Student: The target is a DUF4864 domain-containing protein from Marinobacter mobilis: MPLARTLIPLLLVTTLLMPAGSRAEPSVGLVLPDRQAVHTQTSDFMARVASNQVEAAYQQLRPFLGVASEPFDQSAREADAYFQMVTGQVGQPLASVHLHSDGIGEHFYRETWLQKFNTAAIAWTLTFYRPHDDWKLVGVSYSTDLDALYQPQ

The starting antibody Fv, numbered sequentially along its heavy (H:) and light (L:) chains, is: VH: EVQLLESGGGLVQPGGSLRLSCAASGFTFSKDAMSWVRQAPGKGLEWVSAIRGSGGRTYYADSVKGRFTISRDNSKNTLYLQMNSLRAEDTAVYYCVKMAINKNAFTDDNKYSWGRGTTVTVSS VL: QSVLTQPPSVSEAPGQRVTIACSGSSSNGGMLWDSWYQQLPGKAPTLLIYYDMFRASGVSDRFSGSKSGTSASLAISGLQSEDEADYYCAALDLIIFPQVFGGGTKVTVL

A model of the two together, with the target as the first chain:
Amino acid sequence: MPLARTLIPLLLVTTLLMPAGSRAEPSVGLVLPDRQAVHTQTSDFMARVASNQVEAAYQQLRPFLGVASEPFDQSAREADAYFQMVTGQVGQPLASVHLHSDGIGEHFYRETWLQKFNTAAIAWTLTFYRPHDDWKLVGVSYSTDLDALYQPQ
Amino acid sequence: EVQLLESGGGLVQPGGSLRLSCAASGFTFSKDAMSWVRQAPGKGLEWVSAIRGSGGRTYYADSVKGRFTISRDNSKNTLYLQMNSLRAEDTAVYYCVKMAINKNAFTDDNKYSWGRGTTVTVSS
Amino acid sequence: QSVLTQPPSVSEAPGQRVTIACSGSSSNGGMLWDSWYQQLPGKAPTLLIYYDMFRASGVSDRFSGSKSGTSASLAISGLQSEDEADYYCAALDLIIFPQVFGGGTKVTVL
């Protein structure tokens, strides 16, 4: 367990009232059951990135982590600082565009996005892994080097 | 751990040529831009040249444009600087630099890294 | 062309605090400070601070960076003899090269 999250499952049963939906949920997890649920989250992420809200975008995806949270949290702060520098040089982002998706069977799913500026563009890659039934975030990367995008996937 | 090891420096006469090499390890070499930075004796740092990960785009300082050629061999994880028509003002320690253009949330290699440098002396 | 200006030298007694300013020209009002480097005598430069204020791995919390407008600053608190070095600020065109360096500041521990 990467973080000391104290989600205490409560075995408090309101047997007197029988409120079925409130009983005995030992923890509340955020799940991504399929690729459409993933794409909804990545679309929201890229919309926040396009609004220059980079740290908030990372925090939106944080509940779906499949890896340790401390490196992710540090990377969120670094990305936020980096994109403040980028916007100081090339202006505010214009749009984000989904370019393509690929995968390795039903085990890995990856989306590639383009963040557009007036005189520049930055490629983003968001990678998910499905160890059981749910998709977990395992990769977030970005680059000003777009050469790989010209090669077939 | 990122490691960058320059070689190929030496003493050369004005008008001569040298080829510098930089052996890289500890990161995905083909995905990152690389650069050369030099430092003349008693002077500050001066950027010389840069190259994108694929090798498709190259950049040069005005002081070396037309005389120096940066290249890379991604199959050998090696960066090169071919220096032609050398002048006395090219005398410097030359550093290989990893530029960290590609940022990845889960790796430790997202920062600039510098080699130890190789010395080029141009004198008659 | 972009120009970063640093004082050529600063000196202080052990245990004291020094501050090194780095300023850019007005033509580089959008200049993007991203780093500070330490160069020990006879050694290659090593990264101290990136993205204005983040310390590189293994760097003491005695080193701190900040930015205000067109100026960046490196502070060294609790000055030690091991801190005698040259210190360079750097700015990077994040999309289009080149990288720009300040002239360097020599720190002397009295």

Tutor: All structures and outcomes here are computed predictions, not measurements.

Student: Does a variant with L to I at position L:32, Y to G at L:50, L to W at L:92 and L to T at L:94 outperform the starting design?

Tutor: No, it is predicted to bind far worse. L:L32 lay against the target's M85, L:L94 against V86, and L:Y50 hydrogen-bonded to E78. Glycine cannot replace that tyrosine's bond, but the variant's placement is too uncertain to single out a cause.

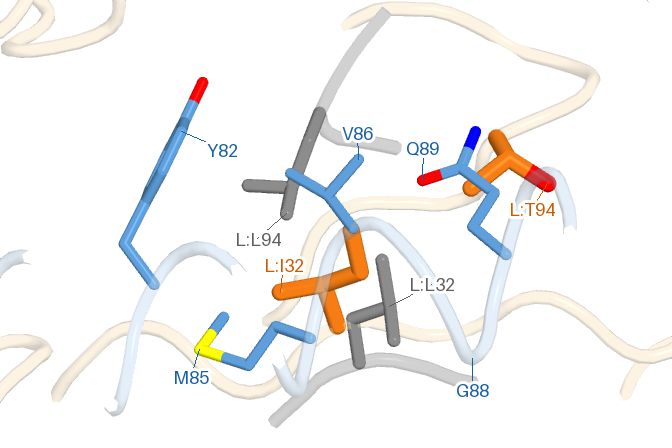
L to T at L:94 and L to I at L:32, overlaid on the earlier pose near M85 and V86, with old side chains gray, new ones orange and target residues blue. The close-ups each come from a single predicted structure, whose polar contacts are dashed; the discussion ignores those that don't recur across predictions.

Student: Do G to S at position H:53 and K to H at H:103 strengthen or weaken the complex?

Tutor: They strengthen it in the model, and become the baseline. Serine keeps the backbone hydrogen bond to the target's D145 and adds one through its hydroxyl. Histidine, like lysine, rests against Y82 and Y142 and pairs with Y142's backbone. The added bond may help, though neither mutation appears alone.

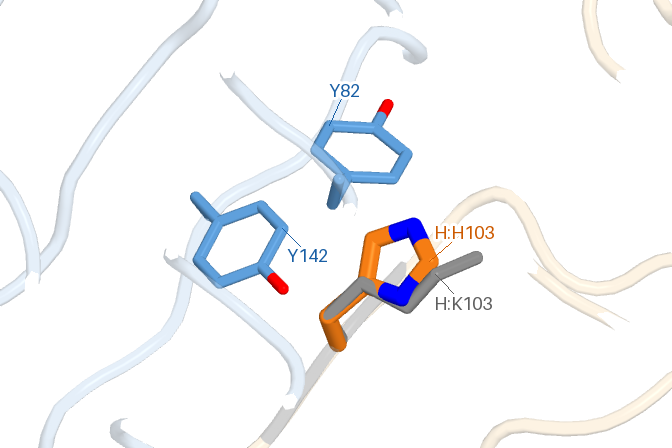
K to H at H:103, beside Y82 and Y142.

Student: Are M to V at position L:31, L to V at L:32, D to Y at L:34 and F to L at L:54 neutral together?

Tutor: No, they are predicted to be highly detrimental. L:V31 gains contact with Q89, but L:32 loses its backbone bond there. L:F54 covered R77, E78 and A81, while leucine only grazes A81, suggesting that this helix suits a broad ring.

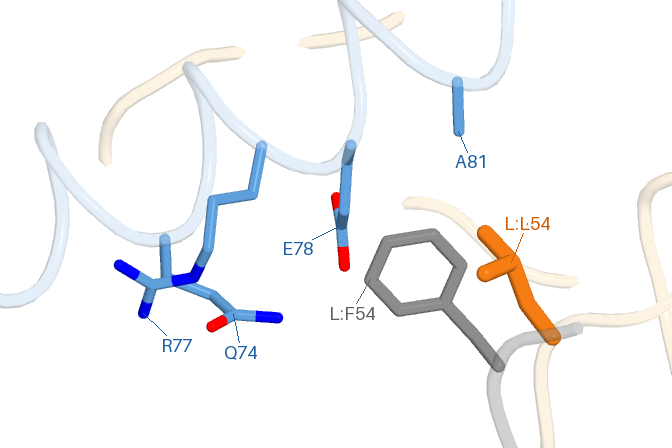
F to L at L:54, near R77, E78 and A81.

Student: With M to L at position L:31 alone, is the complex more or less stable?

Tutor: About equally stable, as modelled. A faint contact with Q89 becomes a backbone hydrogen bond, without evident benefit, so the baseline stays.

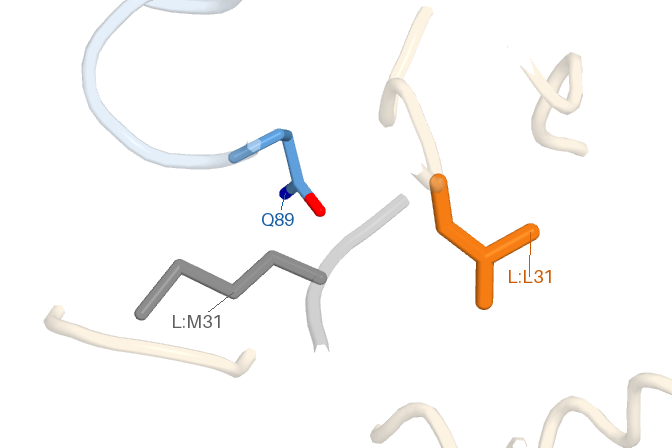
M to L at L:31 near Q89, with the old binder overlaid on the new pose.

Student: Does combining N to Y at position H:102, H to F at H:103, D to A at L:52 and L to S at L:94 beat the baseline?

Tutor: No, their predicted binding is alike. H:102 trades a hydrogen bond to S143 for packing on S141, and H:F103 preserves the histidine's contacts. The small L:S94 gives up V86 and T144. Gains and losses may cancel.

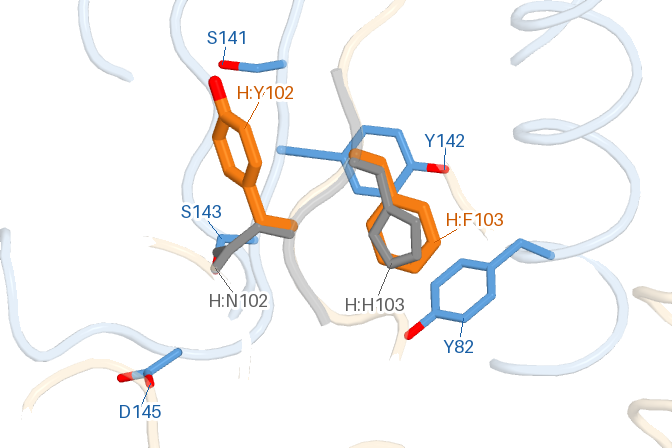
H to F at H:103 and N to Y at H:102, near Y82, S141, Y142 and S143.

Student: Do G to N at position L:29 and D to W at L:52 tighten or loosen binding?

Tutor: Neither, the model says. L:29 stays at the fringe, near G88 and Q89. The tryptophan settles against A81 and M85, but the extra contact brings no net gain.

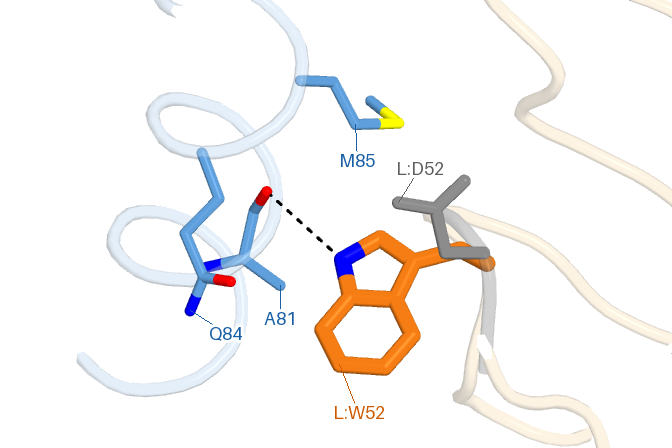
D to W at L:52, near A81 and M85.

Student: Is it neutral to make S to G at position H:54, A to E at H:105, F to V at H:106 and L to I at L:32?

Tutor: No, the prediction is detrimental. H:F106 in CDR-H3 sat among the target's L65, F72, V138 and G139, and valine hardly reaches that hydrophobic patch. H:E105 brings a charge beside it and loses the backbone-to-backbone pairing with V140, while L:32 loses its bond to Q89. Any of these could contribute.

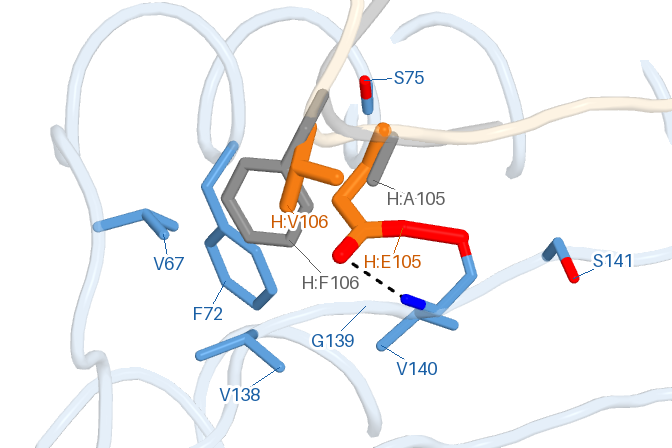
A to E at H:105 and F to V at H:106, near F72, S75, V138 and V140.

Student: Would F to Y at position H:106 with L to F at L:94 make the complex more or less stable?

Tutor: Its computed stability is about the same. The tyrosine shifts toward V67 and P71, keeps F72 and hydrogen-bonds to A68's backbone, while H:A105 loses S75 and V140. L:F94 moves onto Y82 and M85. It looks like an even exchange.

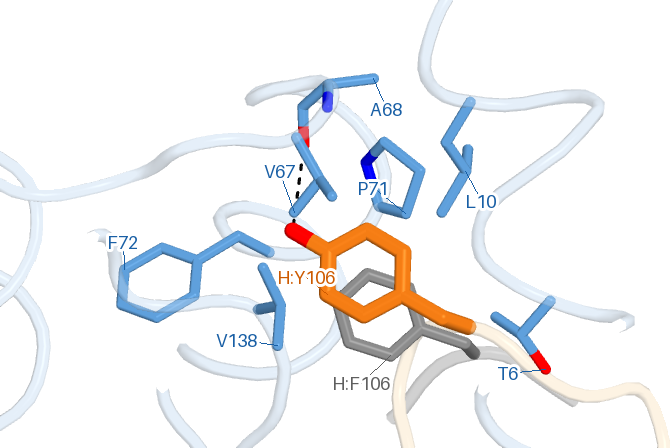
F to Y at H:106, near V67, A68, P71 and F72.

Student: Does S to L at position H:54 with I to T at H:101 outperform the baseline?

Tutor: Yes, it is predicted to, and both carry forward. Serine only brushed D147, whereas leucine packs against D147 and Q151, and the CDR-H2 backbone at H:54 through H:56 now hydrogen-bonds to D147. H:T101 keeps the backbone bonds to S143 and T144. The closer loop plausibly outweighs H:R52's lost salt bridge to D147.

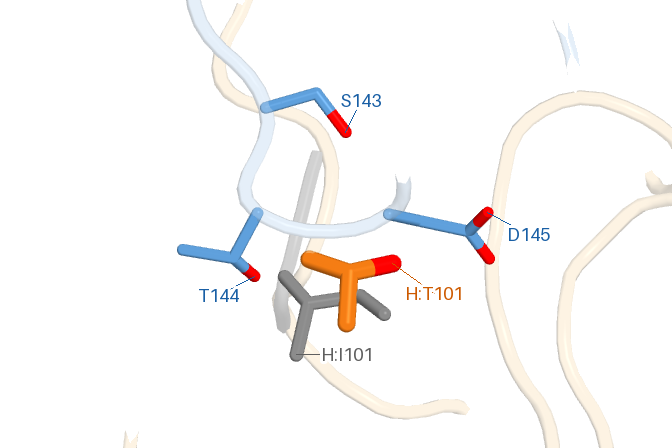
I to T at H:101, beside S143, T144 and D145.

Student: Do F to D at position H:106 and D to E at L:93 strengthen or weaken the complex?

Tutor: They weaken the modelled complex. Aspartate, short and charged, abandons nearly all the hydrophobic patch that phenylalanine covered. L:93 also loses its hydrogen bond to Q89, so the cost may be shared.

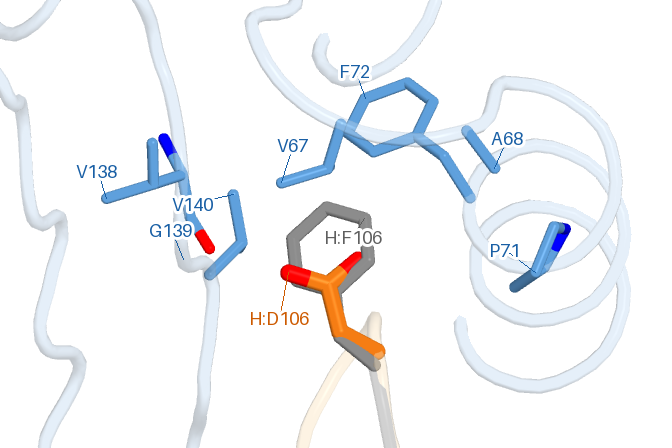
F to D at H:106, near V67, F72 and V138.

Student: Are G to Y at position H:55, N to K at H:104, Y to H at L:50 and F to Y at L:97 neutral?

Tutor: No, predicted binding falls sharply. H:Y55 reaches Q151, but the loop's backbone bonds to D147 disappear, perhaps because its shape needs glycine's flexibility. L:H50 loses the hydrogen bond to E78. Contacts at the other positions change little.

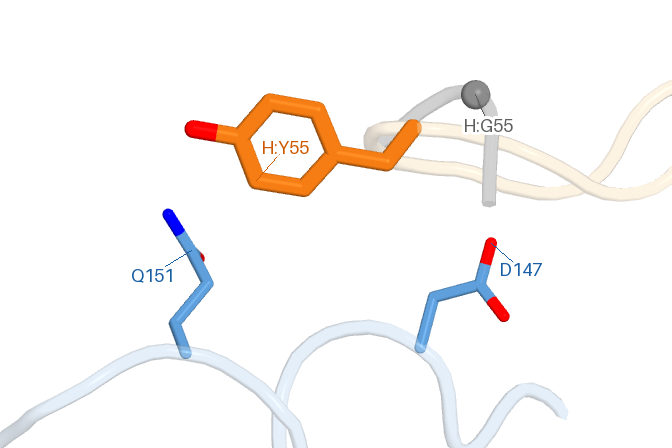
G to Y at H:55, near D147 and Q151.

Student: With only N to Y at position H:102, is the complex more or less stable?

Tutor: More stable, by prediction, making this the baseline. Asparagine now only skimmed S141 through S143, whereas the ring lies against S141, probably covering that strand better. The earlier step containing this mutation showed no gain, but its companions and baseline differed.

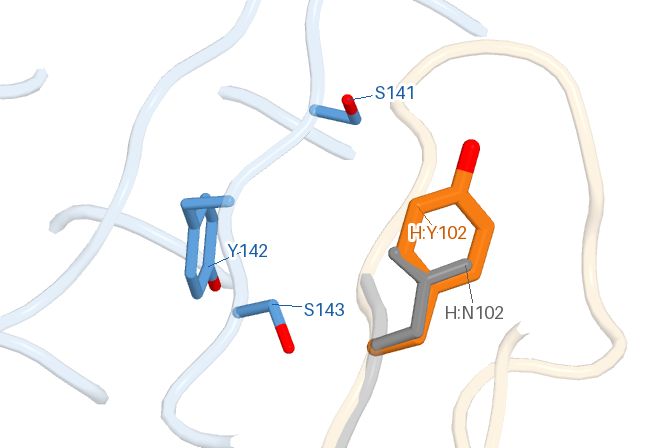
N to Y at H:102, beside S141, Y142 and S143.

Student: Does a variant with R to S at position H:52, G to L at H:56, D to N at L:52 and L to N at L:92 bind better?

Tutor: Yes, it is expected to, and all are kept. H:S52 replaces arginine's packing with a hydrogen bond to D147. H:L56 retains its backbone bond and adds packing against D147 and Y150. L:52 still touches M85 and L:92 still has no lasting contact, so CDR-H2 is the likelier source.

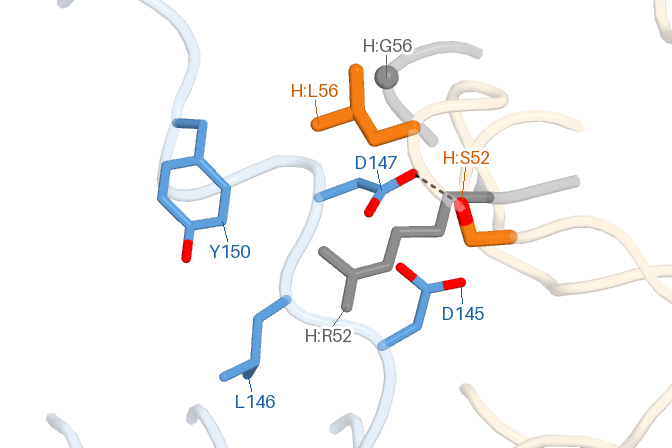
R to S at H:52 and G to L at H:56, near D147 and Y150.

Student: Do G to N at position L:29 and W to F at L:33 strengthen or weaken binding?

Tutor: Neither, in the prediction. L:29 drifts from Q89, and the smaller ring at L:33 largely leaves Y82 and M85. L:L94 picks up both, possibly compensating.

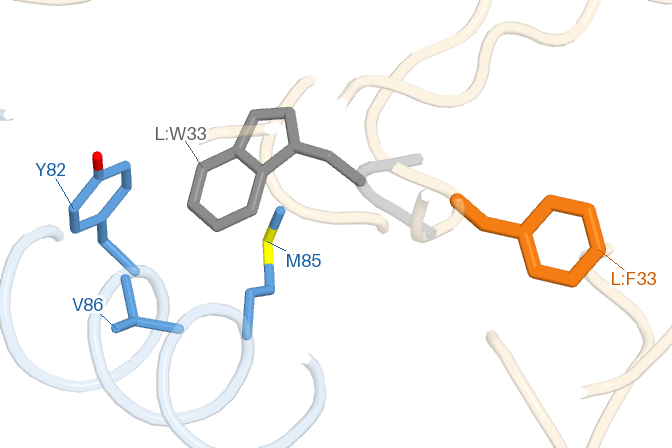
W to F at L:33, near Y82, M85 and V86.

Student: Are L to I at position H:54 and A to S at H:105 neutral?

Tutor: No, they are modelled as detrimental. H:S105 adds hydrogen bonds, but H:54 through H:56 lose their backbone bonds to D147, and H:L56 leaves Y150. Isoleucine's branching near the backbone may distort the loop.

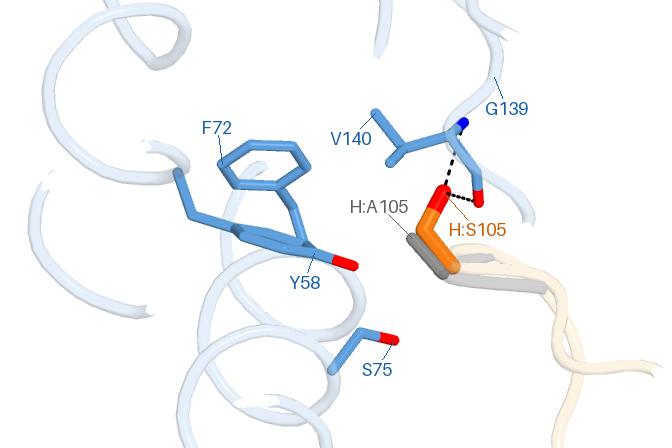
A to S at H:105, near S75 and V140.

Student: Which design is best overall?

Tutor: The current baseline, predicted to bind far better than the start: VH: EVQLLESGGGLVQPGGSLRLSCAASGFTFSKDAMSWVRQAPGKGLEWVSAISSLGLRTYYADSVKGRFTISRDNSKNTLYLQMNSLRAEDTAVYYCVKMATYHNAFTDDNKYSWGRGTTVTVSS VL: QSVLTQPPSVSEAPGQRVTIACSGSSSNGGMLWDSWYQQLPGKAPTLLIYYNMFRASGVSDRFSGSKSGTSASLAISGLQSEDEADYYCAANDLIIFPQVFGGGTKVTVL

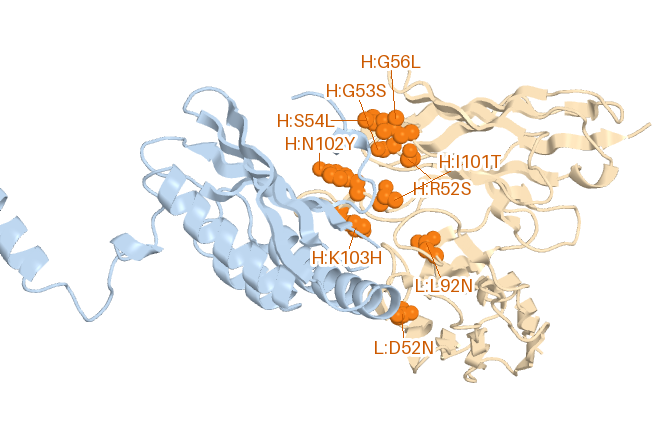
The final complex, with the target pale blue, the binder pale orange and side chains that differ from the start as orange spheres.

Student: What does this target want from a binder?

Tutor: The predictions favor a CDR-H2 that wraps D145 and D147, with serines at H:52 and H:53, leucines at H:54 and H:56, glycine between them and H:R57 forming a salt bridge to D147. In CDR-H3, they favor backbone bonds from H:T101, H:H103 and H:A105 along V140 to T144, tyrosine at H:102, and an aromatic ring at H:106 against the patch around F72. L:Y50, L:Y51 and L:F54 cover the helix around E78.

Most mutations come in groups, so the cautions are tentative: avoid small or charged residues at H:106, bulk at H:55, isoleucine at H:54, and shrinking L:Y50 or L:F54.